The target, a DUF4442 domain-containing protein: MAVDIEKVRKSLEVCPIKWVGDGKFTNEILDERHVRVVVPVEGLHLNHVGIVYAGTMFTAMELAAGAIFMCTYGLDEFVPIVSNFEISFLKPTKKDLVAEIEWTEEEAAERIKPIRERGRGRMPVEITLRDIDGVEVAKGVSTLYILPFTTDMMG

The starting design, a 78-residue minibinder: SIPELIRKERELRAEVQAYIDFLEATGHYDFADKAQQIYDVVDSILNDPEDEDELEFLLNVLTQILINVLERYRRAQQ

Folding the sequences together gives this model.
Amino acid sequence: MAVDIEKVRKSLEVCPIKWVGDGKFTNEILDERHVRVVVPVEGLHLNHVGIVYAGTMFTAMELAAGAIFMCTYGLDEFVPIVSNFEISFLKPTKKDLVAEIEWTEEEAAERIKPIRERGRGRMPVEITLRDIDGVEVAKGVSTLYILPFTTDMMG
Amino acid sequence: SIPELIRKERELRAEVQAYIDFLEATGHYDFADKAQQIYDVVDSILNDPEDEDELEFLLNVLTQILINVLERYRRAQQ
């Protein structure tokens, strides 16, 4: 079943979280099963010591995890809810940030298979956060709990 | 506590079913279907539960989703 990519793209553009919009996070679909979140680090995202706020780093990674799920599986069958997030902060940075995730068709099929069989379940999503020069600054795993509802039912 | 959450969900079952029946009887099939789907997931979790911590989270989320569906119905009647 083909995912309606334009519906997903529109959903990502209409983010209901105001401070995400104010933070100028971009969340792009680059291709099937391929997404990228970019954070332009301005005075808006620096903490009291002049490095990127840890909450900004978490948010970029979580947005990417949600985006790759929706881009891969669409909005009409399942809804992901984050049930756990583990993150390691590896390096301080002042540079713009990138969280990029790409799944092969085979990986995407394997990830959803147990969820389709049971009707619900966990999908851990690994994310590496890099600065604009490609340096790893954080790593994490967002555990999505997948519910068999449409986005419309979430309210 | 987990046992208390499970007990509360089971005690609410009759009330949830009565509300679904009411929605069906009054022609509100879309809302009835949504409420039924949510409750089917609740039943599934109660019969094959996740880990202890995740169970509490999931039951609370599903309860909130059900409340949201019923609230949208009430607003649609105004």

The site had a basic side, formed by target R118, R120 and R122, and a largely hydrophobic stretch of L147, P148, F149, M153 and M154. Target I81, S83 and Y145 added a strand surface, and D152 a negative charge. The binder laid helices 2 and 3 against the hydrophobic residues, while the loop between them presented D48, E50 and D51 to the arginines. All structures and binding outcomes here were computed, and none was measured.

## Trial 1: Positions 33 and 54

Changing D to S at position 33 in helix 2 and E to A at position 54 in helix 3 left predicted binding about the same. Position 33 made no lasting target contact either way. Binder E54 had hydrogen-bonded to target S83, paired with R122 and lain against Y145, whereas alanine only grazed R122. The binder loop rearranged its salt bridges, which may have compensated. The starting design remained the template.

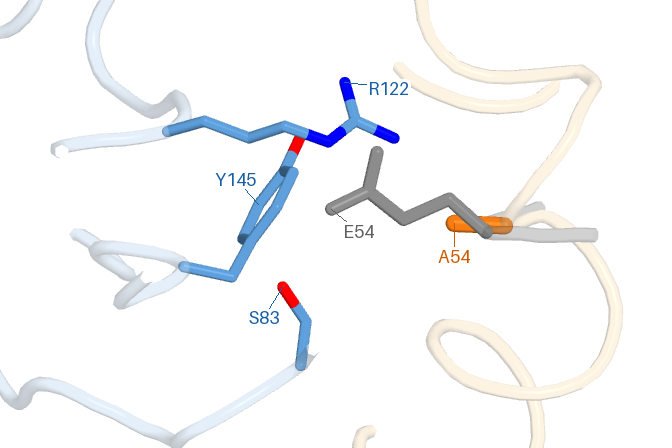
E to A at position 54 beside target S83, R122 and Y145, with the old side chain gray, the new one orange and target residues blue. Throughout, dashed lines are the polar contacts of just the one model drawn; the description keeps to bonds found in a majority of the models.

## Trial 2: Position 65

With I to L at position 65 in helix 3, the design ranked about level with the template, which was retained. Both side chains rested on target F149 and M154. Although some contacts shifted elsewhere, this patch appeared to accept either branching pattern in a hydrophobic residue of this size.

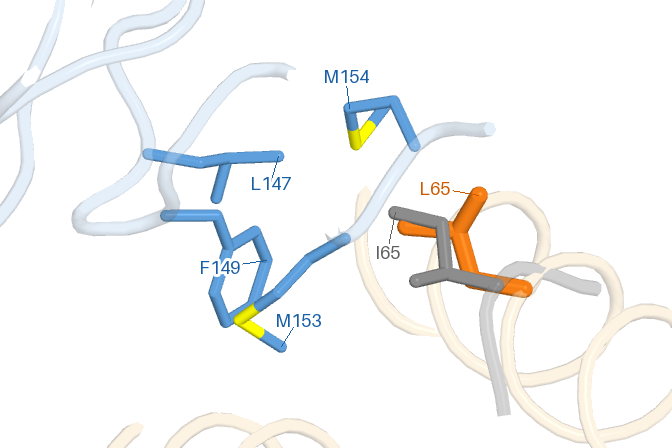
I to L at position 65, with target L147, F149, M153 and M154.

## Trial 3: Position 72

R to L at position 72 in helix 3 made no appreciable difference to predicted binding and was not kept. A hydrogen bond to the backbone of target D152 gave way to nonpolar contact with M154. Binder D30 and F31 reached target M153 as binder Q37 left it, so gains and losses may have balanced.

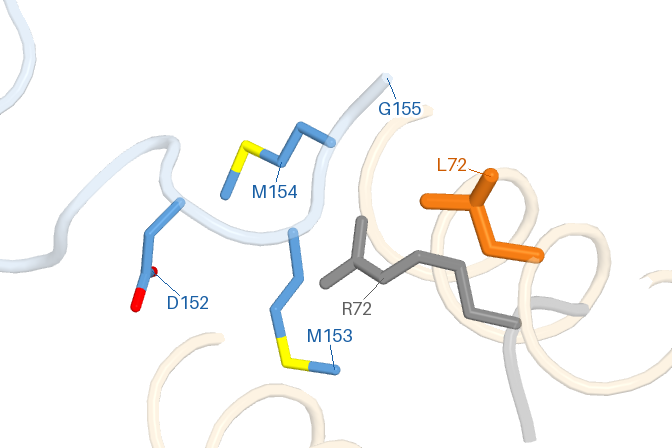
R to L at position 72, with target D152, M153, M154 and G155.

## Trial 4: Positions 50 and 54

E to D at loop position 50 came with E to G at position 54, and the modelled interaction got stronger. The shorter D50 kept salt bridges to target R118 and R120 and the hydrogen bond to Y145, while exchanging its salt bridge to R122 for a backbone hydrogen bond. G54 gave up the glutamate's contacts, but binder D51 stepped in, hydrogen-bonding to target S83 and settling against R122 and Y145.

The smaller residues may have let the loop fit more closely, though neither change could be credited alone. Both entered the template.

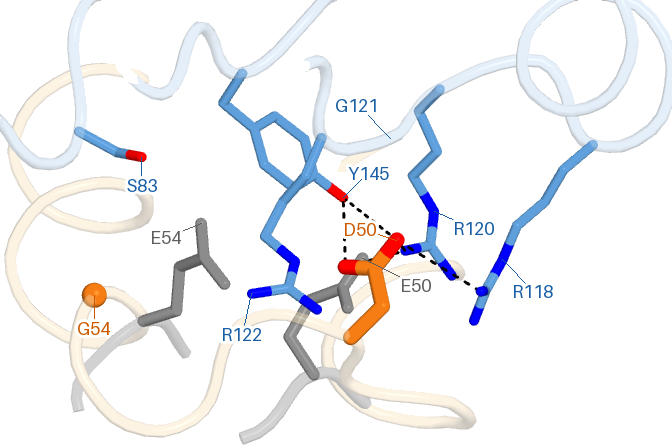
E to D at position 50 and E to G at position 54, with target S83, R118, R120, R122 and Y145.

## Trial 5: Position 46

L to I at position 46 in helix 2 was predicted to impair binding and was dropped. Neither residue steadily touched the target. Even so, binder K34 lost its salt bridge to target D152, and binder D50 its backbone hydrogen bond to R122, although D51 gained a salt bridge there. Isoleucine branches close to the backbone and may have disturbed the helix just before the loop.

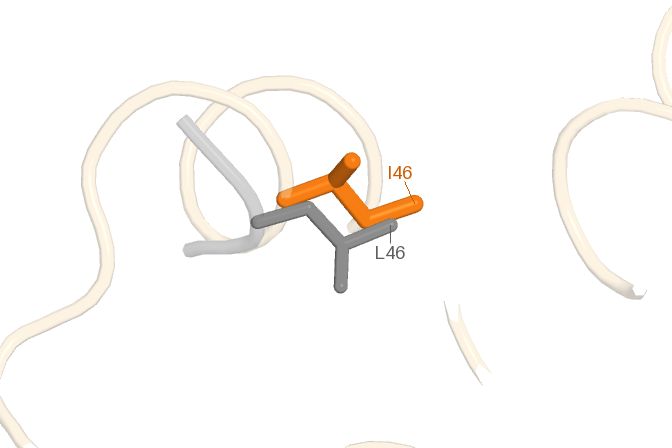
L to I at position 46, with no target residue near enough to draw.

## Trial 6: Positions 48 and 50

The loop took D to Y at position 48 and D to F at position 50, and the design ranked far lower. No reliable bound arrangement emerged, so the new contacts could not be read. In the template, D48 had paired with target R118, and D50 with R118 and R120. Bulky, uncharged rings probably spoiled that charge match, and both were discarded.

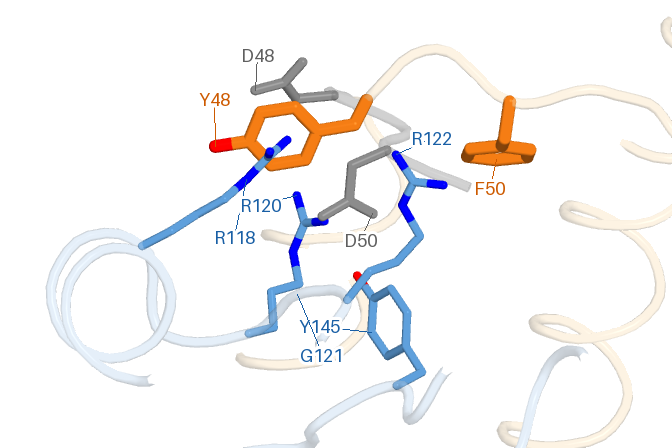
D to Y at position 48 and D to F at position 50, laid onto the earlier design's pose, with target R118, R120, R122 and Y145.

## Trial 7: Position 24

After E to R at position 24 in helix 1, predicted binding was essentially unchanged. Neither residue engaged the target, and the only loss was the contact of binder D51 with target Y145. A charge reversal seemed tolerable at this spot outside the interface. The template kept E24.

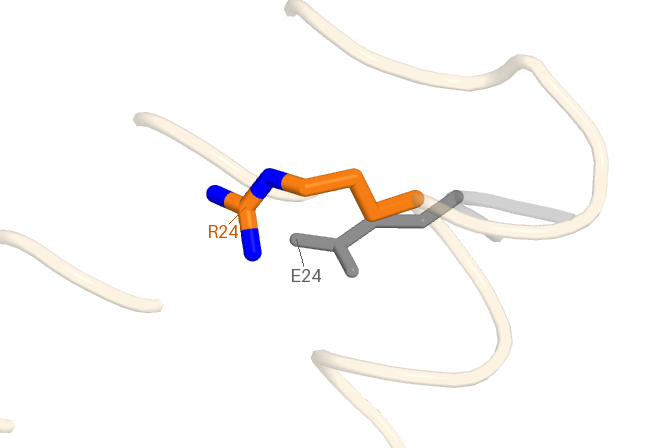
E to R at position 24, with no target residue close enough to show.

## Trial 8: Position 62

L to K at position 62 in helix 3 made the modelled interaction far weaker. The leucine had nestled against target L147 and F149, while the lysine variant could not be placed on the target with confidence. The likely cause was the cost of burying a charge among nonpolar side chains. L62 stayed.

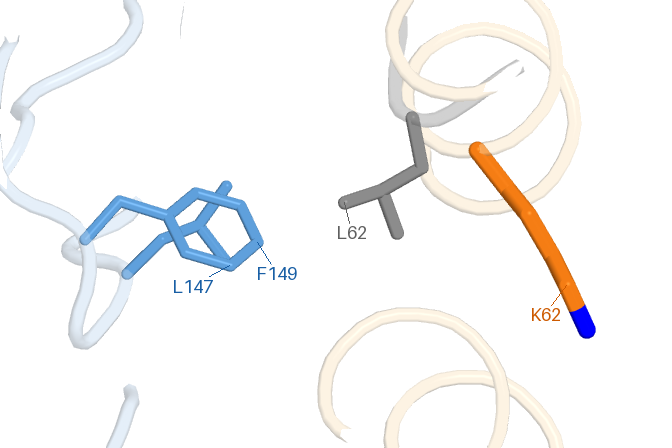
L to K at position 62, with target L147 and F149.

## Trial 9: Positions 2 and 50

Combining I to S at position 2 in helix 1 with D to E at position 50 gave weaker predicted binding. Position 2 had no stable target contact before or after. E50 held on to target R118 and R122 but lost the salt bridge to R120 and the hydrogen bond to Y145. Binder D48 and D51 gained salt bridges while losing hydrogen bonds. The longer acid may have displaced the loop, though this trial did not separate the changes. Neither was adopted.

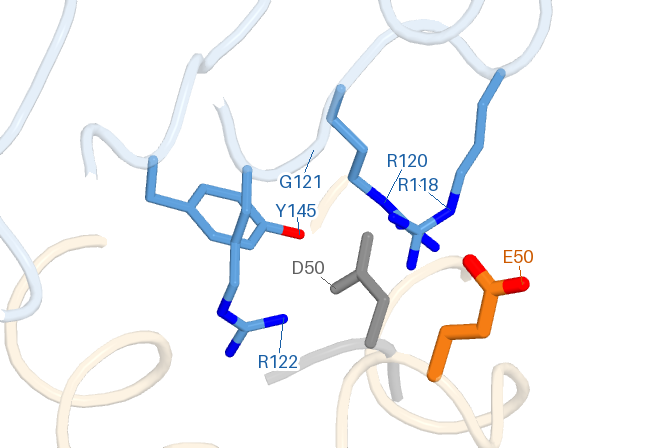
D to E at position 50, with target R118, R120, R122 and Y145.

## Trial 10: Positions 44 and 51

A variant with S to N at position 44 in helix 2 and D to S at loop position 51 ranked lower and was set aside. N44 preserved the hydrogen bonding to target R120. S51 merely brushed target R122, where the aspartate had engaged S83, R122 and Y145, and binder D50 also lost its bond to R122. This suggested the missing acid as the cause, without isolating it.

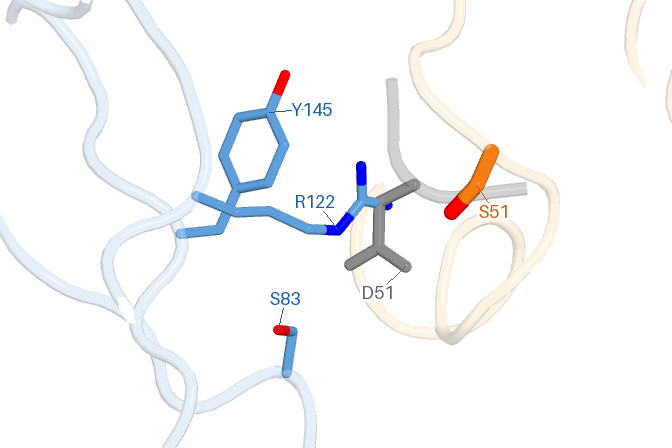
D to S at position 51, with target S83, R122 and Y145.

## Trial 11: Positions 50 and 58

D to N at position 50, together with L to M at position 58 in helix 3, weakened the modelled interaction. M58 kept contact with target Y145 and added L147. N50, similar in size to aspartate but neutral, held no steady contact, and binder D48 lost its backbone hydrogen bonds to target R118 and R120. Loss of charge plausibly outweighed the added hydrophobic contact. The template was left as it was.

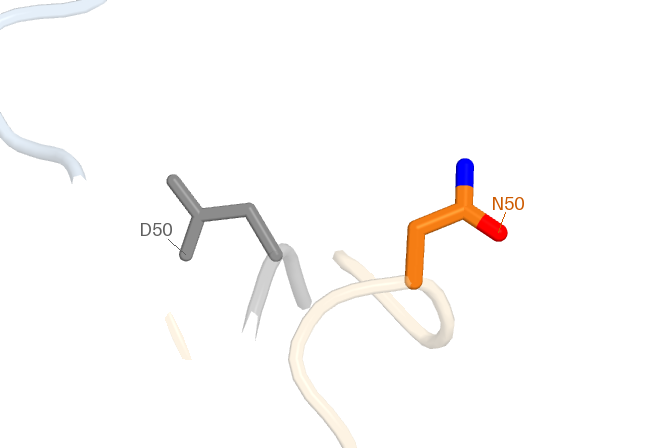
D to N at position 50, with the old binder laid onto the new pose and no target residue near enough to draw.

## Trial 12: Position 9

E to F at position 9 in helix 1 was predicted to improve binding greatly. Neither side chain made a lasting target contact. Elsewhere, binder Q37 reached target F149, binder F57 reached target V82, and binder D51 formed a salt bridge with target R122, while binder S44 and D50 lost backbone hydrogen bonds.

These shifts did not clearly explain so large an effect. Phenylalanine may have helped the binder's own helices pack together. F9 joined D50 and G54 in the template.

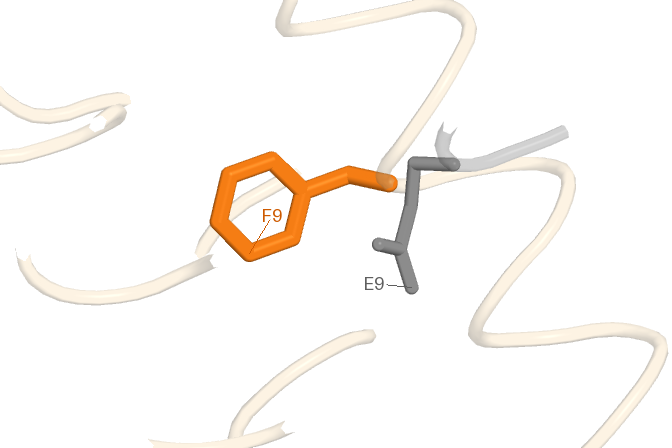
E to F at position 9, with no target residue close enough to show.

## Trial 13: Position 69

V to L at position 69 in helix 3 left the ranking about where it was. Valine had only skimmed target M153, and the larger leucine found no stable partner. Binder K34 lost its salt bridge to target D152, which suggested that this pair was dispensable here. The change was not carried forward.

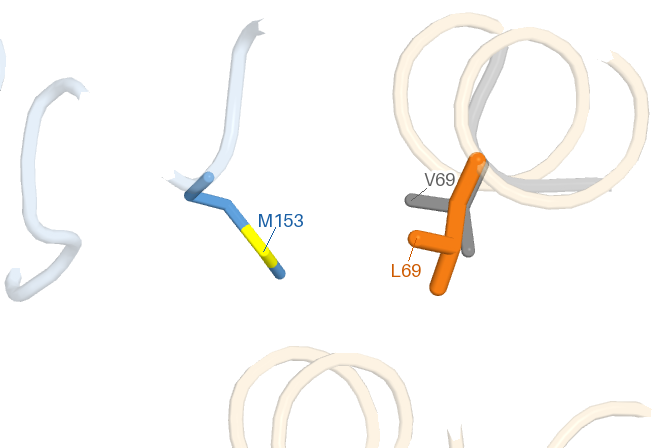
V to L at position 69, with target M153.

## Trial 14: Positions 50 and 54

D to E at position 50 and G to E at position 54 restored the starting glutamates, and predicted binding was weaker. E50 kept the bonds to target R118, R120 and Y145, and E54 regained S83, R122 and Y145, while binder F57 lost its hold on Y145. The added polar contacts thus brought no net benefit. Perhaps the long acids crowded that tyrosine or cost more to immobilize. The template kept D50 and G54.

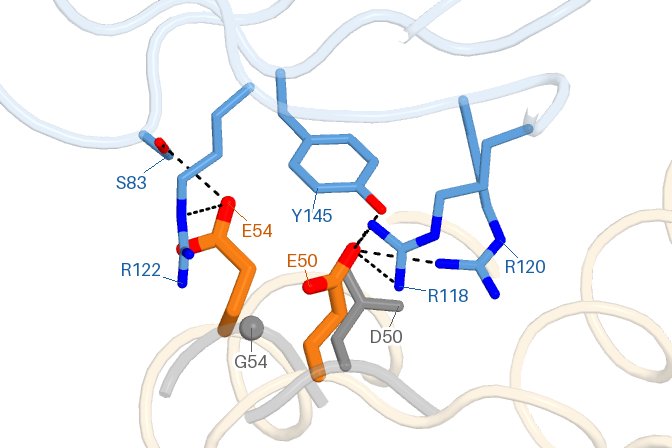
D to E at position 50 and G to E at position 54, with target S83, R118, R120, R122 and Y145.

## Trial 15: Positions 38 and 50

With I to T at position 38 in helix 2 and D to P at position 50, the modelled interaction got much weaker. I38 had rested on target M153, but the smaller, more polar threonine scarcely reached it. Proline lost the salt bridges to target R118 and R120 and the hydrogen bond to Y145, and may also have constrained the loop. Both sides of the interface suffered, so either change could have contributed. Neither was kept.

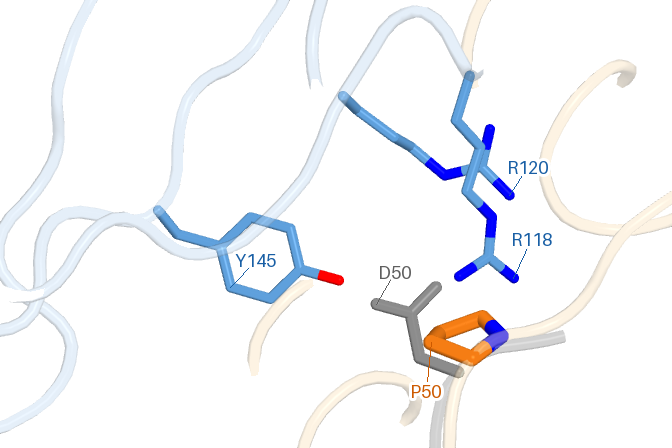
D to P at position 50, with target R118, R120 and Y145.

## Trial 16: Position 2

On its own, I to S at position 2 ranked on a par with the template and was not adopted. Both residues stayed clear of the target. This pointed to D to E at position 50 as the likelier cause of the decline in trial 9, although the template had since gained F9.

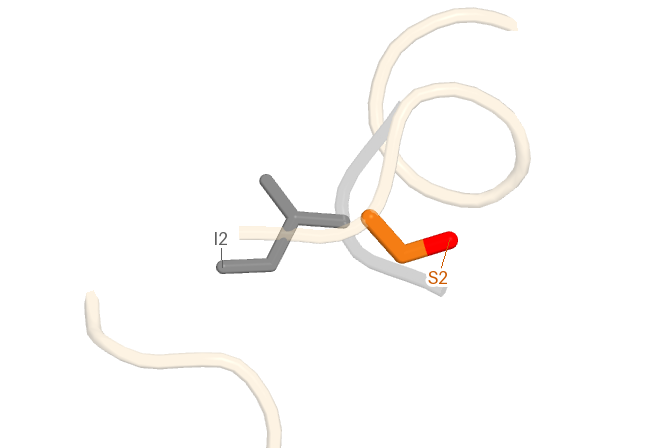
I to S at position 2, with no target residue near enough to draw.

## Trial 17: Position 50

D to Y at position 50 was predicted to impair binding severely. Tyrosine lay against target R118 and R120 and hydrogen-bonded to the R120 backbone, but the salt bridges and the bond to Y145 were gone. Made alone, this change gave the clearest sign that a ring could not substitute for the small carboxylate. D50 remained.

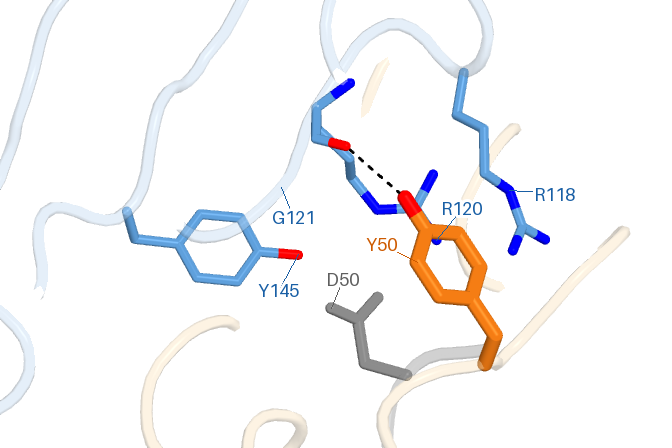
D to Y at position 50, with target R118, R120, G121 and Y145.

## The resulting design

The best design came from trial 12 and ranked far higher than the start. It carried E to F at position 9, E to D at position 50 and E to G at position 54, and its interface was predicted with confidence.

Its sequence: SIPELIRKFRELRAEVQAYIDFLEATGHYDFADKAQQIYDVVDSILNDPDDEDGLEFLLNVLTQILINVLERYRRAQQ

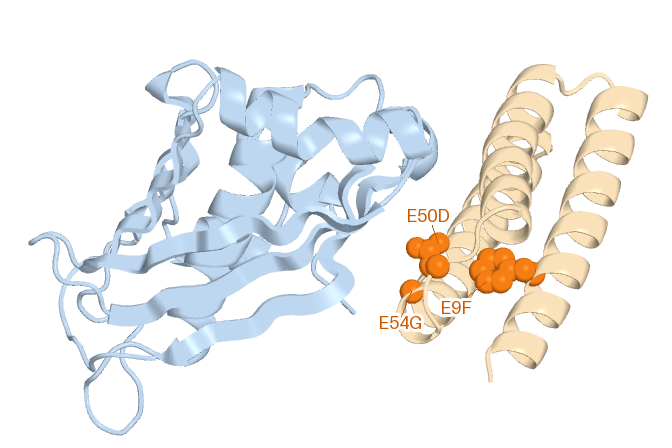
The whole final complex, with the target pale blue, the binder pale orange and the side chains that differ from the start as orange spheres.

The predictions favored a compact acidic loop against the target's arginines, with binder D48 paired to R118, D50 to R118 and R120, and D51 to R122. Position 50 appeared to need both a negative charge and a short reach: every variant replacing its aspartate, with E, N, P, F or Y, ranked lower, though only Y was tried alone. D50 with glycine at position 54 was preferred to glutamates at both.

On the helices, the favored design kept nonpolar side chains against the target: binder I38 on M153, V41 on P148 and F149, F57 and L58 around Y145, and L62 and I65 on F149. Leucine was tolerated at positions 65, 69 and 72 without predicted gain. Outside the interface, the predictions preferred phenylalanine to glutamate at position 9 and leucine to isoleucine at position 46, possibly through the binder's own fold. They weighed most heavily against lysine at position 62 and against variants that replaced the loop's aspartates with aromatic residues or proline.